User: The target is an antibiotic biosynthesis monooxygenase family protein from Sphingomonadaceae.

Target sequence: MIQELNIVHVDPKGLTEFENAFAKARELLLHCPGCLGAGLLRSIEVAGKYLVRVDWAELSDHVDRYPASAIAPQVRALLAPHIKAIDPGHFQQVAP

Starting nanobody, numbered sequentially along the chain: QVQLVESGGGLVQAGGSLRLSCVVSGSISSNNVMGWYRQAPGKQRELVAAITSRGITNYVDSVKGRFTISKDNAKKTVYLQMNSLKPEDTADYFCNLSNLYYPGEEVWGQGTQVTVSS

The two are predicted to dock like this:
Amino acid sequence: MIQELNIVHVDPKGLTEFENAFAKARELLLHCPGCLGAGLLRSIEVAGKYLVRVDWAELSDHVDRYPASAIAPQVRALLAPHIKAIDPGHFQQVAP
Amino acid sequence: QVQLVESGGGLVQAGGSLRLSCVVSGSISSNNVMGWYRQAPGKQRELVAAITSRGITNYVDSVKGRFTISKDNAKKTVYLQMNSLKPEDTADYFCNLSNLYYPGEEVWGQGTQVTVSS
């Protein structure tokens, strides 16, 4: 299992709109082959800072299968208008 | 800045073939995905085919076995070979360059019209 963990900065004036857009994006992502889950964490310290989590069975499910899918452009259309900055990454658990 | 220029559209009889080309100006990275979309009058733009930098392809079900996406990295060109064309394939066809990690780094071409007559 691989976790996609993205630090995302969103305009503080549009937080509810972003959170609603993520809920729609999550429903789409859950239909992707190899997607095991998705979640959104809001920063306690910084308004507009979020951690976006998507769980993938394998890295190739995200980097090869997902970008070629019909779901990818829909997720982009939902989320991209809200995102001012993103720091993307993939992680593998090495300790509990 | 990256620009995309499509060509190869036109009028064709049902059962015929066309080959669309999309030339990319500017830099392409391993994180980019190239795709063909189409939009018929009064309809939403839909994905037709996509190809990743590693050559992984996908197609919408309605074109599987009839359309082939390919690329030439040296020419910075992506192709859509469209065979066994049907009137329902009539649409504006758009080239798209997207980025796996940075959703704001999406670029569209101007489109090329494909008309399939019965």

Expert: All the structures and effects discussed here are model-based predictions, and none has been tested experimentally.

User: What would you expect mutating the binder's glycine 104 to threonine to do to binding?

Expert: Probably strengthen it. Gly104, in CDR3, only grazes the target's Ala80. Threonine rests against both Ala80 and Ile83, although the binder's Pro103 gives up its own contact with Ala80. Covering this small hydrophobic patch with a side chain likely explains the gain. This mutant becomes the reference.

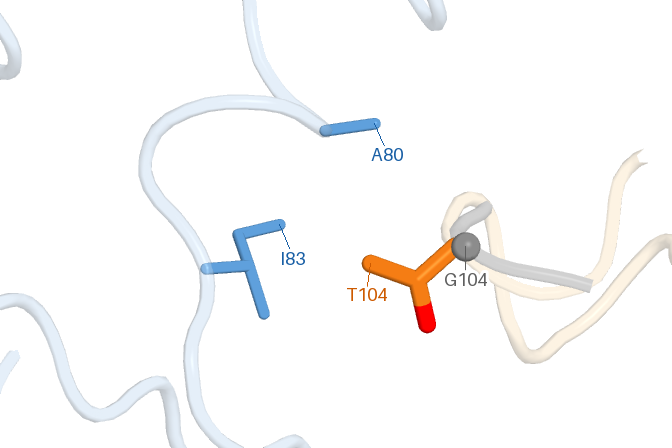
Glycine 104 to threonine beside target Ala80 and Ile83, with the old side chain gray, the new one orange and target residues blue. Throughout, dashed lines are the polar contacts of just the one model drawn; the text goes by what most predictions agree on, which may be fewer bonds.

User: With isoleucine 56 to serine, asparagine 58 to threonine and proline 103 to isoleucine, would the binder hold the target more firmly?

Expert: No, less firmly, the predictions say. In CDR2, Ser56 barely reaches the target's Asp64, where isoleucine packed, while Thr58 keeps the hydrogen bond to the target's Ala68 backbone. In CDR3, Ile103 adds target Ala80 and Ile83 to proline's contact with Arg76, but the binder's Val33 leaves target Pro67. Lost packing or the loss of proline's rigidity may outweigh the additions. The reference stays.

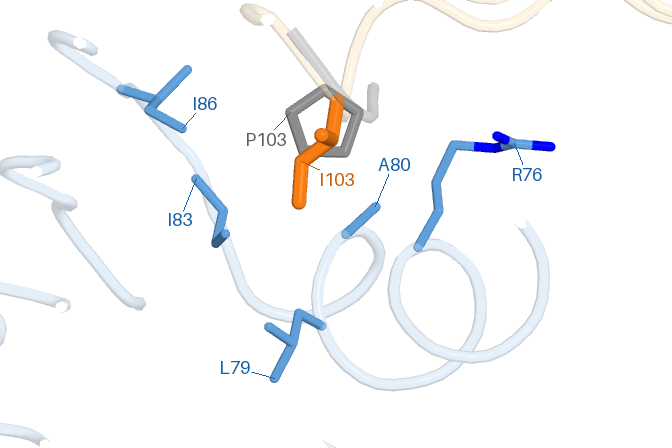
Proline 103 to isoleucine, with target Arg76, Ala80 and Ile83.

User: Tighter or looser binding after isoleucine 56 to threonine, asparagine 58 to aspartate and serine 98 to tryptophan?

Expert: Tighter, as modelled. Thr56 still lies against the target's Asp64 and now hydrogen-bonds to it, as does the binder's Thr52, though the binder's Arg54 loses its salt bridge there. Asp58 touches target Ala68 without asparagine's backbone hydrogen bond. In CDR3, Ser98 met only target Arg76, whereas the broad ring of Trp98 spans Pro67, Ala72 and Arg76. This mutant alone cannot apportion the credit, and all three mutations enter the reference.

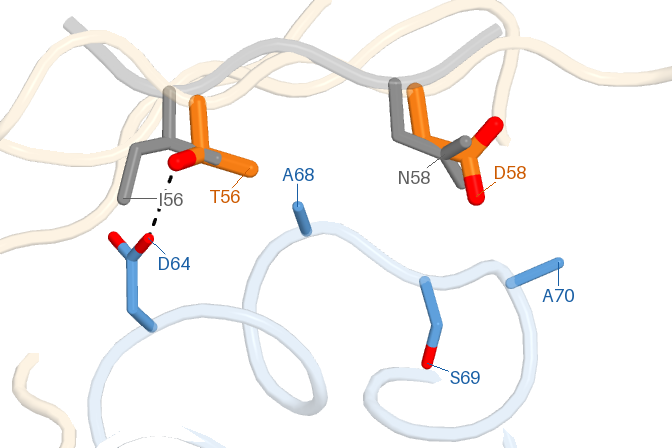
Isoleucine 56 to threonine and asparagine 58 to aspartate, near target Asp64 and Ala68.

User: What is the expected outcome of valine 33 to lysine, leucine 100 to phenylalanine and threonine 104 to isoleucine?

Expert: Probably greatly diminished binding, and no reliable complex emerges. In the reference, Val33 of CDR1 sits on the target's Pro67, Leu100 of CDR3 on His62, Val63 and Pro67, and Thr104 on Ala80 and Ile83. A charged lysine seems a poor partner for proline's nonpolar ring, but without a trustworthy structure the cause stays open. The mutant is dropped.

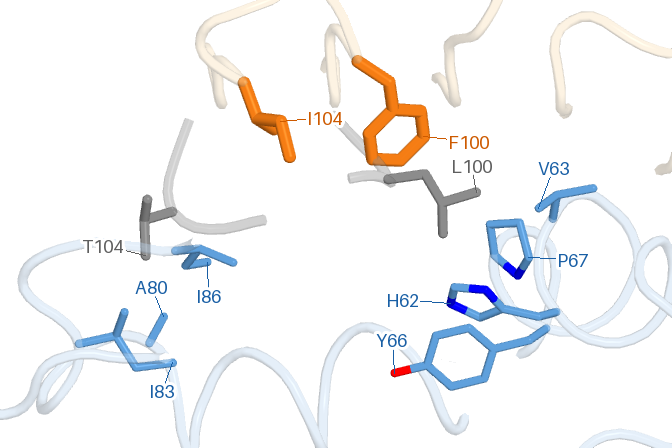
Leucine 100 to phenylalanine and threonine 104 to isoleucine, overlaid on the reference pose near target Val63, Pro67, Ala80 and Ile83.

User: Do threonine 52 to serine, tyrosine 102 to glutamine and proline 103 to glycine strengthen or weaken the complex?

Expert: They are predicted to weaken it greatly. Ser52 in CDR2 retains the hydrogen bond to the target's Asp64 but, lacking threonine's methyl group, no longer reaches Pro67 or Ala68. Tyr102 lay on target Ile86 and Pro88, while glutamine finds no lasting partner. Gly103 only brushes target Arg76, and the binder's framework residues Tyr37 and Leu47 come away from target Pro73. Less nonpolar contact and a floppier CDR3 plausibly both contribute. None is kept.

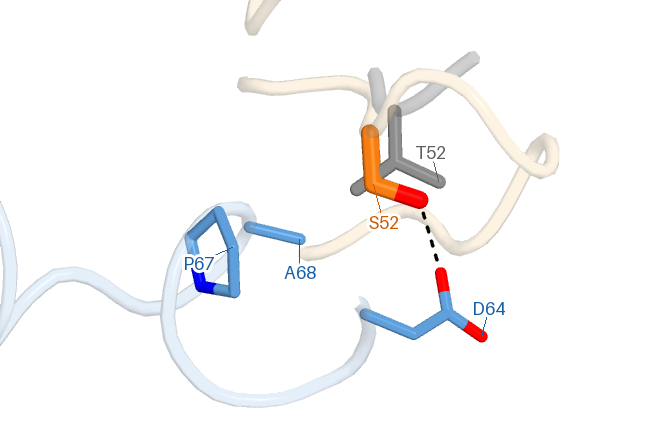
Threonine 52 to serine, with target Asp64, Pro67 and Ala68.

User: Should tryptophan 98 to proline with tyrosine 101 to glutamine be avoided?

Expert: Yes, predicted binding drops sharply. Pro98 keeps only Arg76 of tryptophan's target partners. Gln101 trades tyrosine's packing on target Pro88 and His90 for a backbone-to-backbone hydrogen bond with Ile86. The binder's Leu100 also lets go of target His62, Val63 and Pro67, which suggests that CDR3 has shifted. The reference is unchanged.

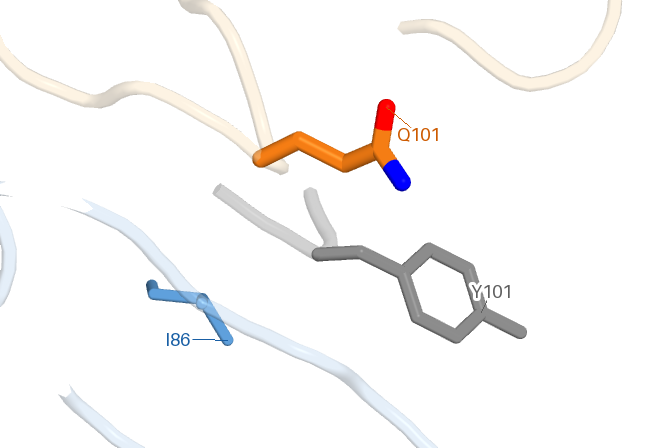
Tyrosine 101 to glutamine near target Ile86, with the earlier binder overlaid on the new pose.

User: What would you expect from tryptophan 98 to glycine and leucine 100 to lysine?

Expert: Probably much weaker binding. Glycine has no side chain to cover the target's Pro67, Ala72 and Arg76. Lys100 still lies along target Val63 and Pro67 and hydrogen-bonds to the Val63 backbone, but loses His62. That bond apparently cannot make up for removing a large ring and placing a charge by nonpolar residues. Neither mutation stays.

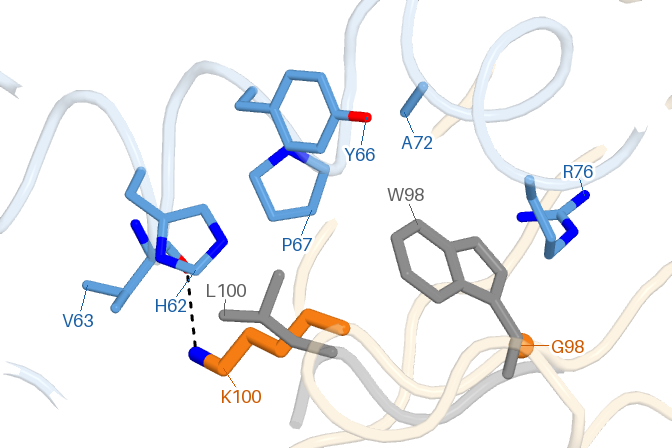
Tryptophan 98 to glycine and leucine 100 to lysine, with target Val63, Pro67, Ala72 and Arg76.

User: Would arginine 54 to lysine and aspartate 58 to serine give a firmer hold?

Expert: No, the modelled hold is less firm. Lys54 leans on the target's Asp64 as arginine did, and Ser58 exchanges packing on target Ala68 for a hydrogen bond to its backbone. Nearby, the binder's Ala50 loses target Ala68, and Thr52 and Thr56 stop packing on Asp64, although Thr56 picks up Ala68. CDR2 seems to fit less snugly, so the reference stands.

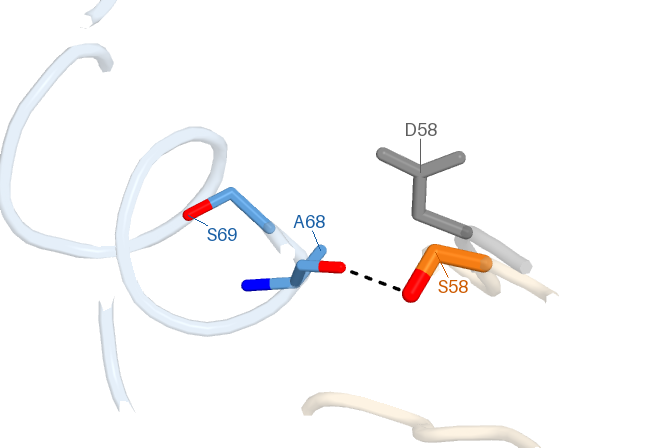
Aspartate 58 to serine, beside target Ala68 and Ser69.

User: Tighter or looser after tryptophan 98 to tyrosine?

Expert: Looser, by prediction. Tyrosine stays against the target's Arg76 and adds a hydrogen bond to it, but misses Pro67 and Ala72. The binder's Leu100 also loses target His62. As the only mutation, this shows that tryptophan matters, probably because its double ring bridges surfaces that a single ring cannot. Trp98 stays.

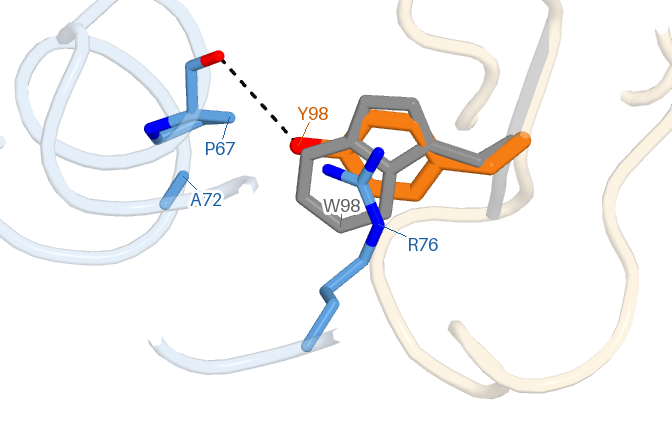
Tryptophan 98 to tyrosine, with target Pro67, Ala72 and Arg76.

User: What is the expected outcome of returning aspartate 58 to asparagine?

Expert: Probably diminished binding. Both residues touch the target's Ala68, and asparagine even restores the hydrogen bond to its backbone. The binder's Leu47 does slip off target Pro73, but the contacts do not clearly explain the preference. Asp58 is retained.

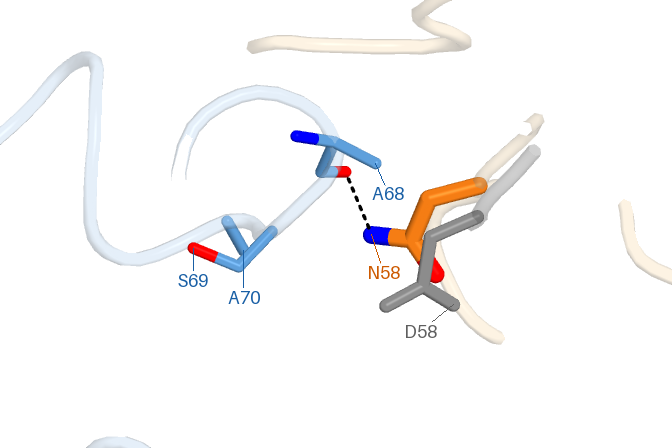
Aspartate 58 to asparagine, near target Ala68, Ser69 and Ala70.

User: Do tryptophan 98 to aspartate and leucine 100 to glutamate strengthen or weaken the complex?

Expert: They weaken it severely in the prediction, leaving no dependable binding arrangement. The original side chains cover a largely nonpolar surface that includes the target's Val63, Pro67 and Ala72. Carboxylates are costly to strip of water there, and target Arg76 apparently offers too little compensation. Both are discarded.

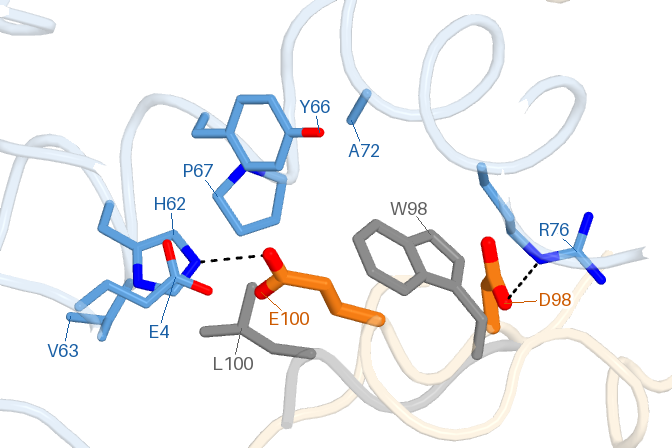
Tryptophan 98 to aspartate and leucine 100 to glutamate, with target Val63, Pro67, Ala72 and Arg76.

User: Should the combination of asparagine 96 to leucine, leucine 100 to glycine and threonine 104 to asparagine be avoided?

Expert: Yes, computed binding falls steeply, and the binder cannot be placed with confidence. Asn96, at the base of CDR3, only skims the target's Arg76. Leu100 covers target His62, Val63 and Pro67, and Thr104 covers Ala80 and Ile83, so removing one side chain and making the other more polar could undermine both patches. The reference remains.

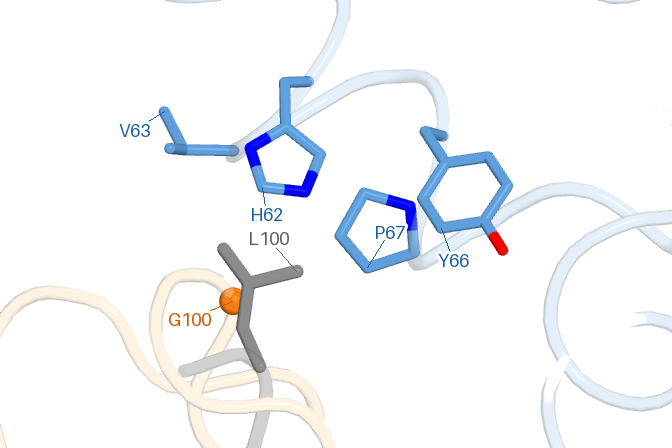
Leucine 100 to glycine, with target His62, Val63 and Pro67.

User: What would you expect asparagine 96 to aspartate to do, if anything?

Expert: Probably nothing much to binding. A glancing contact with the target's Arg76 becomes a salt bridge, but that arginine already pairs with the binder's Glu106. A second acid may gain only about what it pays in lost hydration. The reference keeps Asn96.

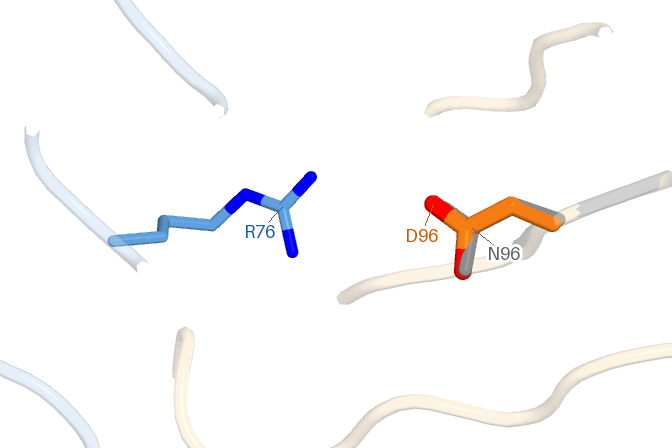
Asparagine 96 to aspartate, beside target Arg76.

User: With leucine 100 to glutamate and glutamate 106 to aspartate, would the binder hold on more firmly?

Expert: No, far less firmly, according to the predictions. Asp106 preserves CDR3's salt bridge with the target's Arg76. Glu100 keeps target Pro67 but loses His62 and Val63, making the charge at position 100 the likelier cause, though it is not isolated here. Neither is carried forward.

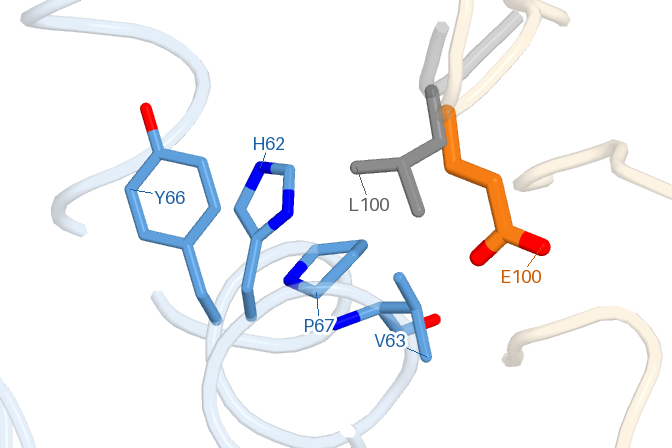
Leucine 100 to glutamate, with target His62, Val63 and Pro67.

User: Tighter or looser after tryptophan 98 to serine and tyrosine 101 to isoleucine?

Expert: Much looser, as computed. Ser98 hardly reaches the target's Arg76 and leaves Pro67 and Ala72. Ile101 holds target Pro88 but not His90, perhaps because it is shorter than tyrosine. The binder's Thr52 and Thr104 also lose packing on target Asp64 and Ile83, respectively. The reference stays.

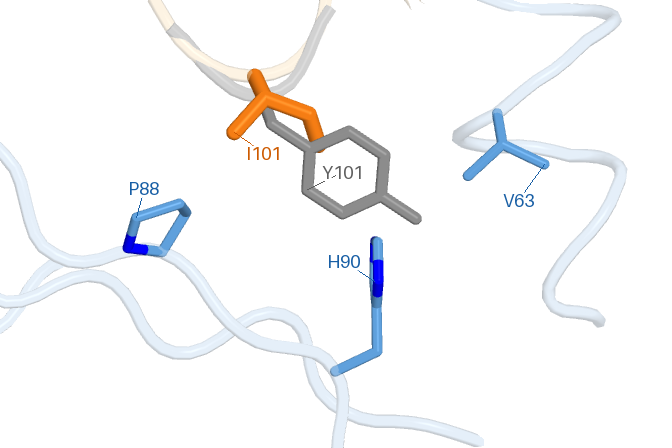
Tyrosine 101 to isoleucine, near target Pro88 and His90.

User: What is the expected outcome of leucine 100 to phenylalanine with tyrosine 101 to methionine?

Expert: Probably improved binding. Phe100 rests on the target's Val63 and Pro67, giving up His62, while Met101 reaches target Pro88 and His90 just as tyrosine did. The binder's Pro103 gains a backbone hydrogen bond with target Arg76. A flat ring beside a flexible hydrophobic chain may seat the loop better, though their shares cannot be separated. Phe100 is thus tolerated in this setting, despite appearing in an earlier mutant that fared poorly. This becomes the reference.

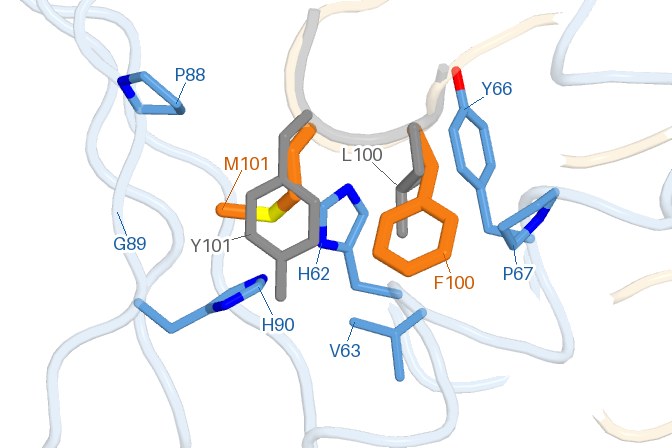
Leucine 100 to phenylalanine and tyrosine 101 to methionine, with target Val63, Pro67, Pro88 and His90.

User: Does serine 29 to threonine strengthen or weaken the complex?

Expert: It is predicted to do neither. This CDR1 position makes no lasting contact with the target as either residue, so the extra methyl group presumably has nothing to meet. Ser29 stays.

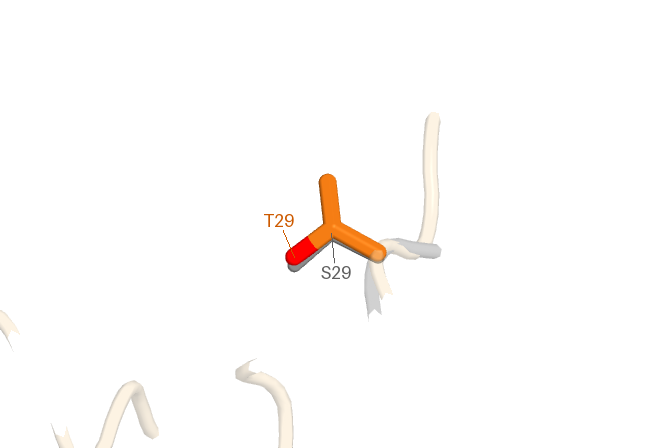
Serine 29 to threonine, with no target residue near enough to draw.

User: Should asparagine 31 to serine with arginine 54 to glycine be avoided?

Expert: Not necessarily; the pair is about neutral for predicted binding. Position 31 in CDR1 has no steady target partner either way. Gly54 loses most of arginine's contact with the target's Asp64, and the binder's Pro103 loses its hydrogen bond to target Arg76, so neither interaction seems essential. The reference is unchanged.

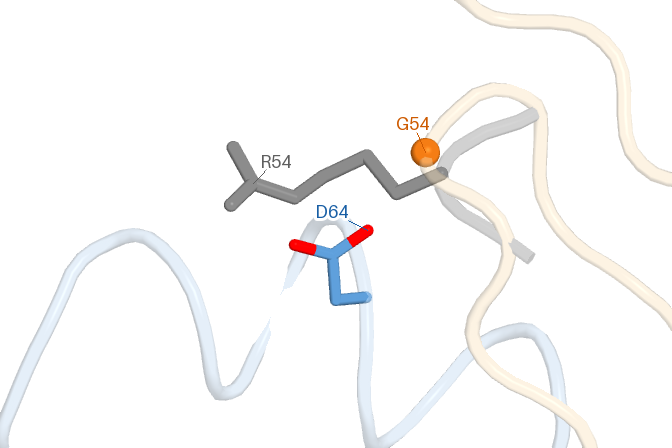
Arginine 54 to glycine, near target Asp64.

User: Which design is best overall?

Expert: The reference carrying Thr56, Asp58, Trp98, Phe100, Met101 and Thr104. It is predicted to bind far better than the starting nanobody, with a confidently modelled interface.

Its sequence: QVQLVESGGGLVQAGGSLRLSCVVSGSISSNNVMGWYRQAPGKQRELVAAITSRGTTDYVDSVKGRFTISKDNAKKTVYLQMNSLKPEDTADYFCNLWNFMYPTEEVWGQGTQVTVSS

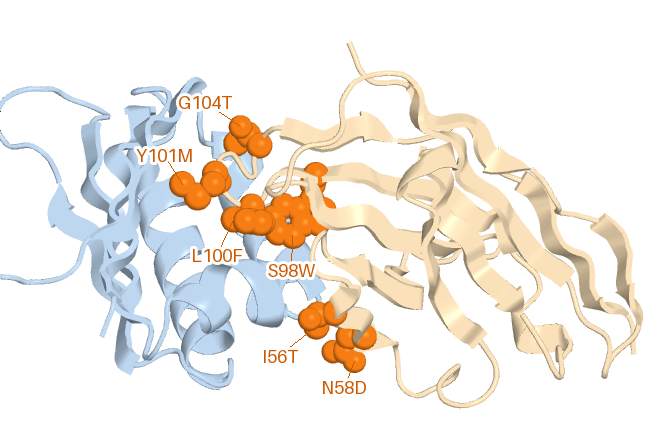
The whole final complex, with the target pale blue, the binder pale orange and side chains that differ from the start as orange spheres.

User: What does this target want from a binder?

Expert: The predictions favor broad, mostly nonpolar coverage by CDR3. They prefer tryptophan at binder position 98, spanning target Pro67, Ala72 and Arg76, and a bulky hydrophobic residue at 100, on target Val63 and Pro67. Phenylalanine there works alongside Met101, which is long enough to reach target Pro88 and His90. The best design also keeps Tyr102 on target Ile86 and Pro88, Pro103 and Glu106 against target Arg76, and Thr104 on target Ala80 and Ile83.

In CDR2, they favor Thr52 and Thr56, which both pack against and hydrogen-bond to target Asp64, and aspartate over asparagine at 58. Binder positions 29, 31 and 54 look more tolerant.

They disfavor a smaller residue at 98, and mutants with a charge or glycine at 100 all fare poorly, though always with other mutations present. Above all, they argue against trading packing for an extra hydrogen bond, and even a new salt bridge need not improve predicted binding.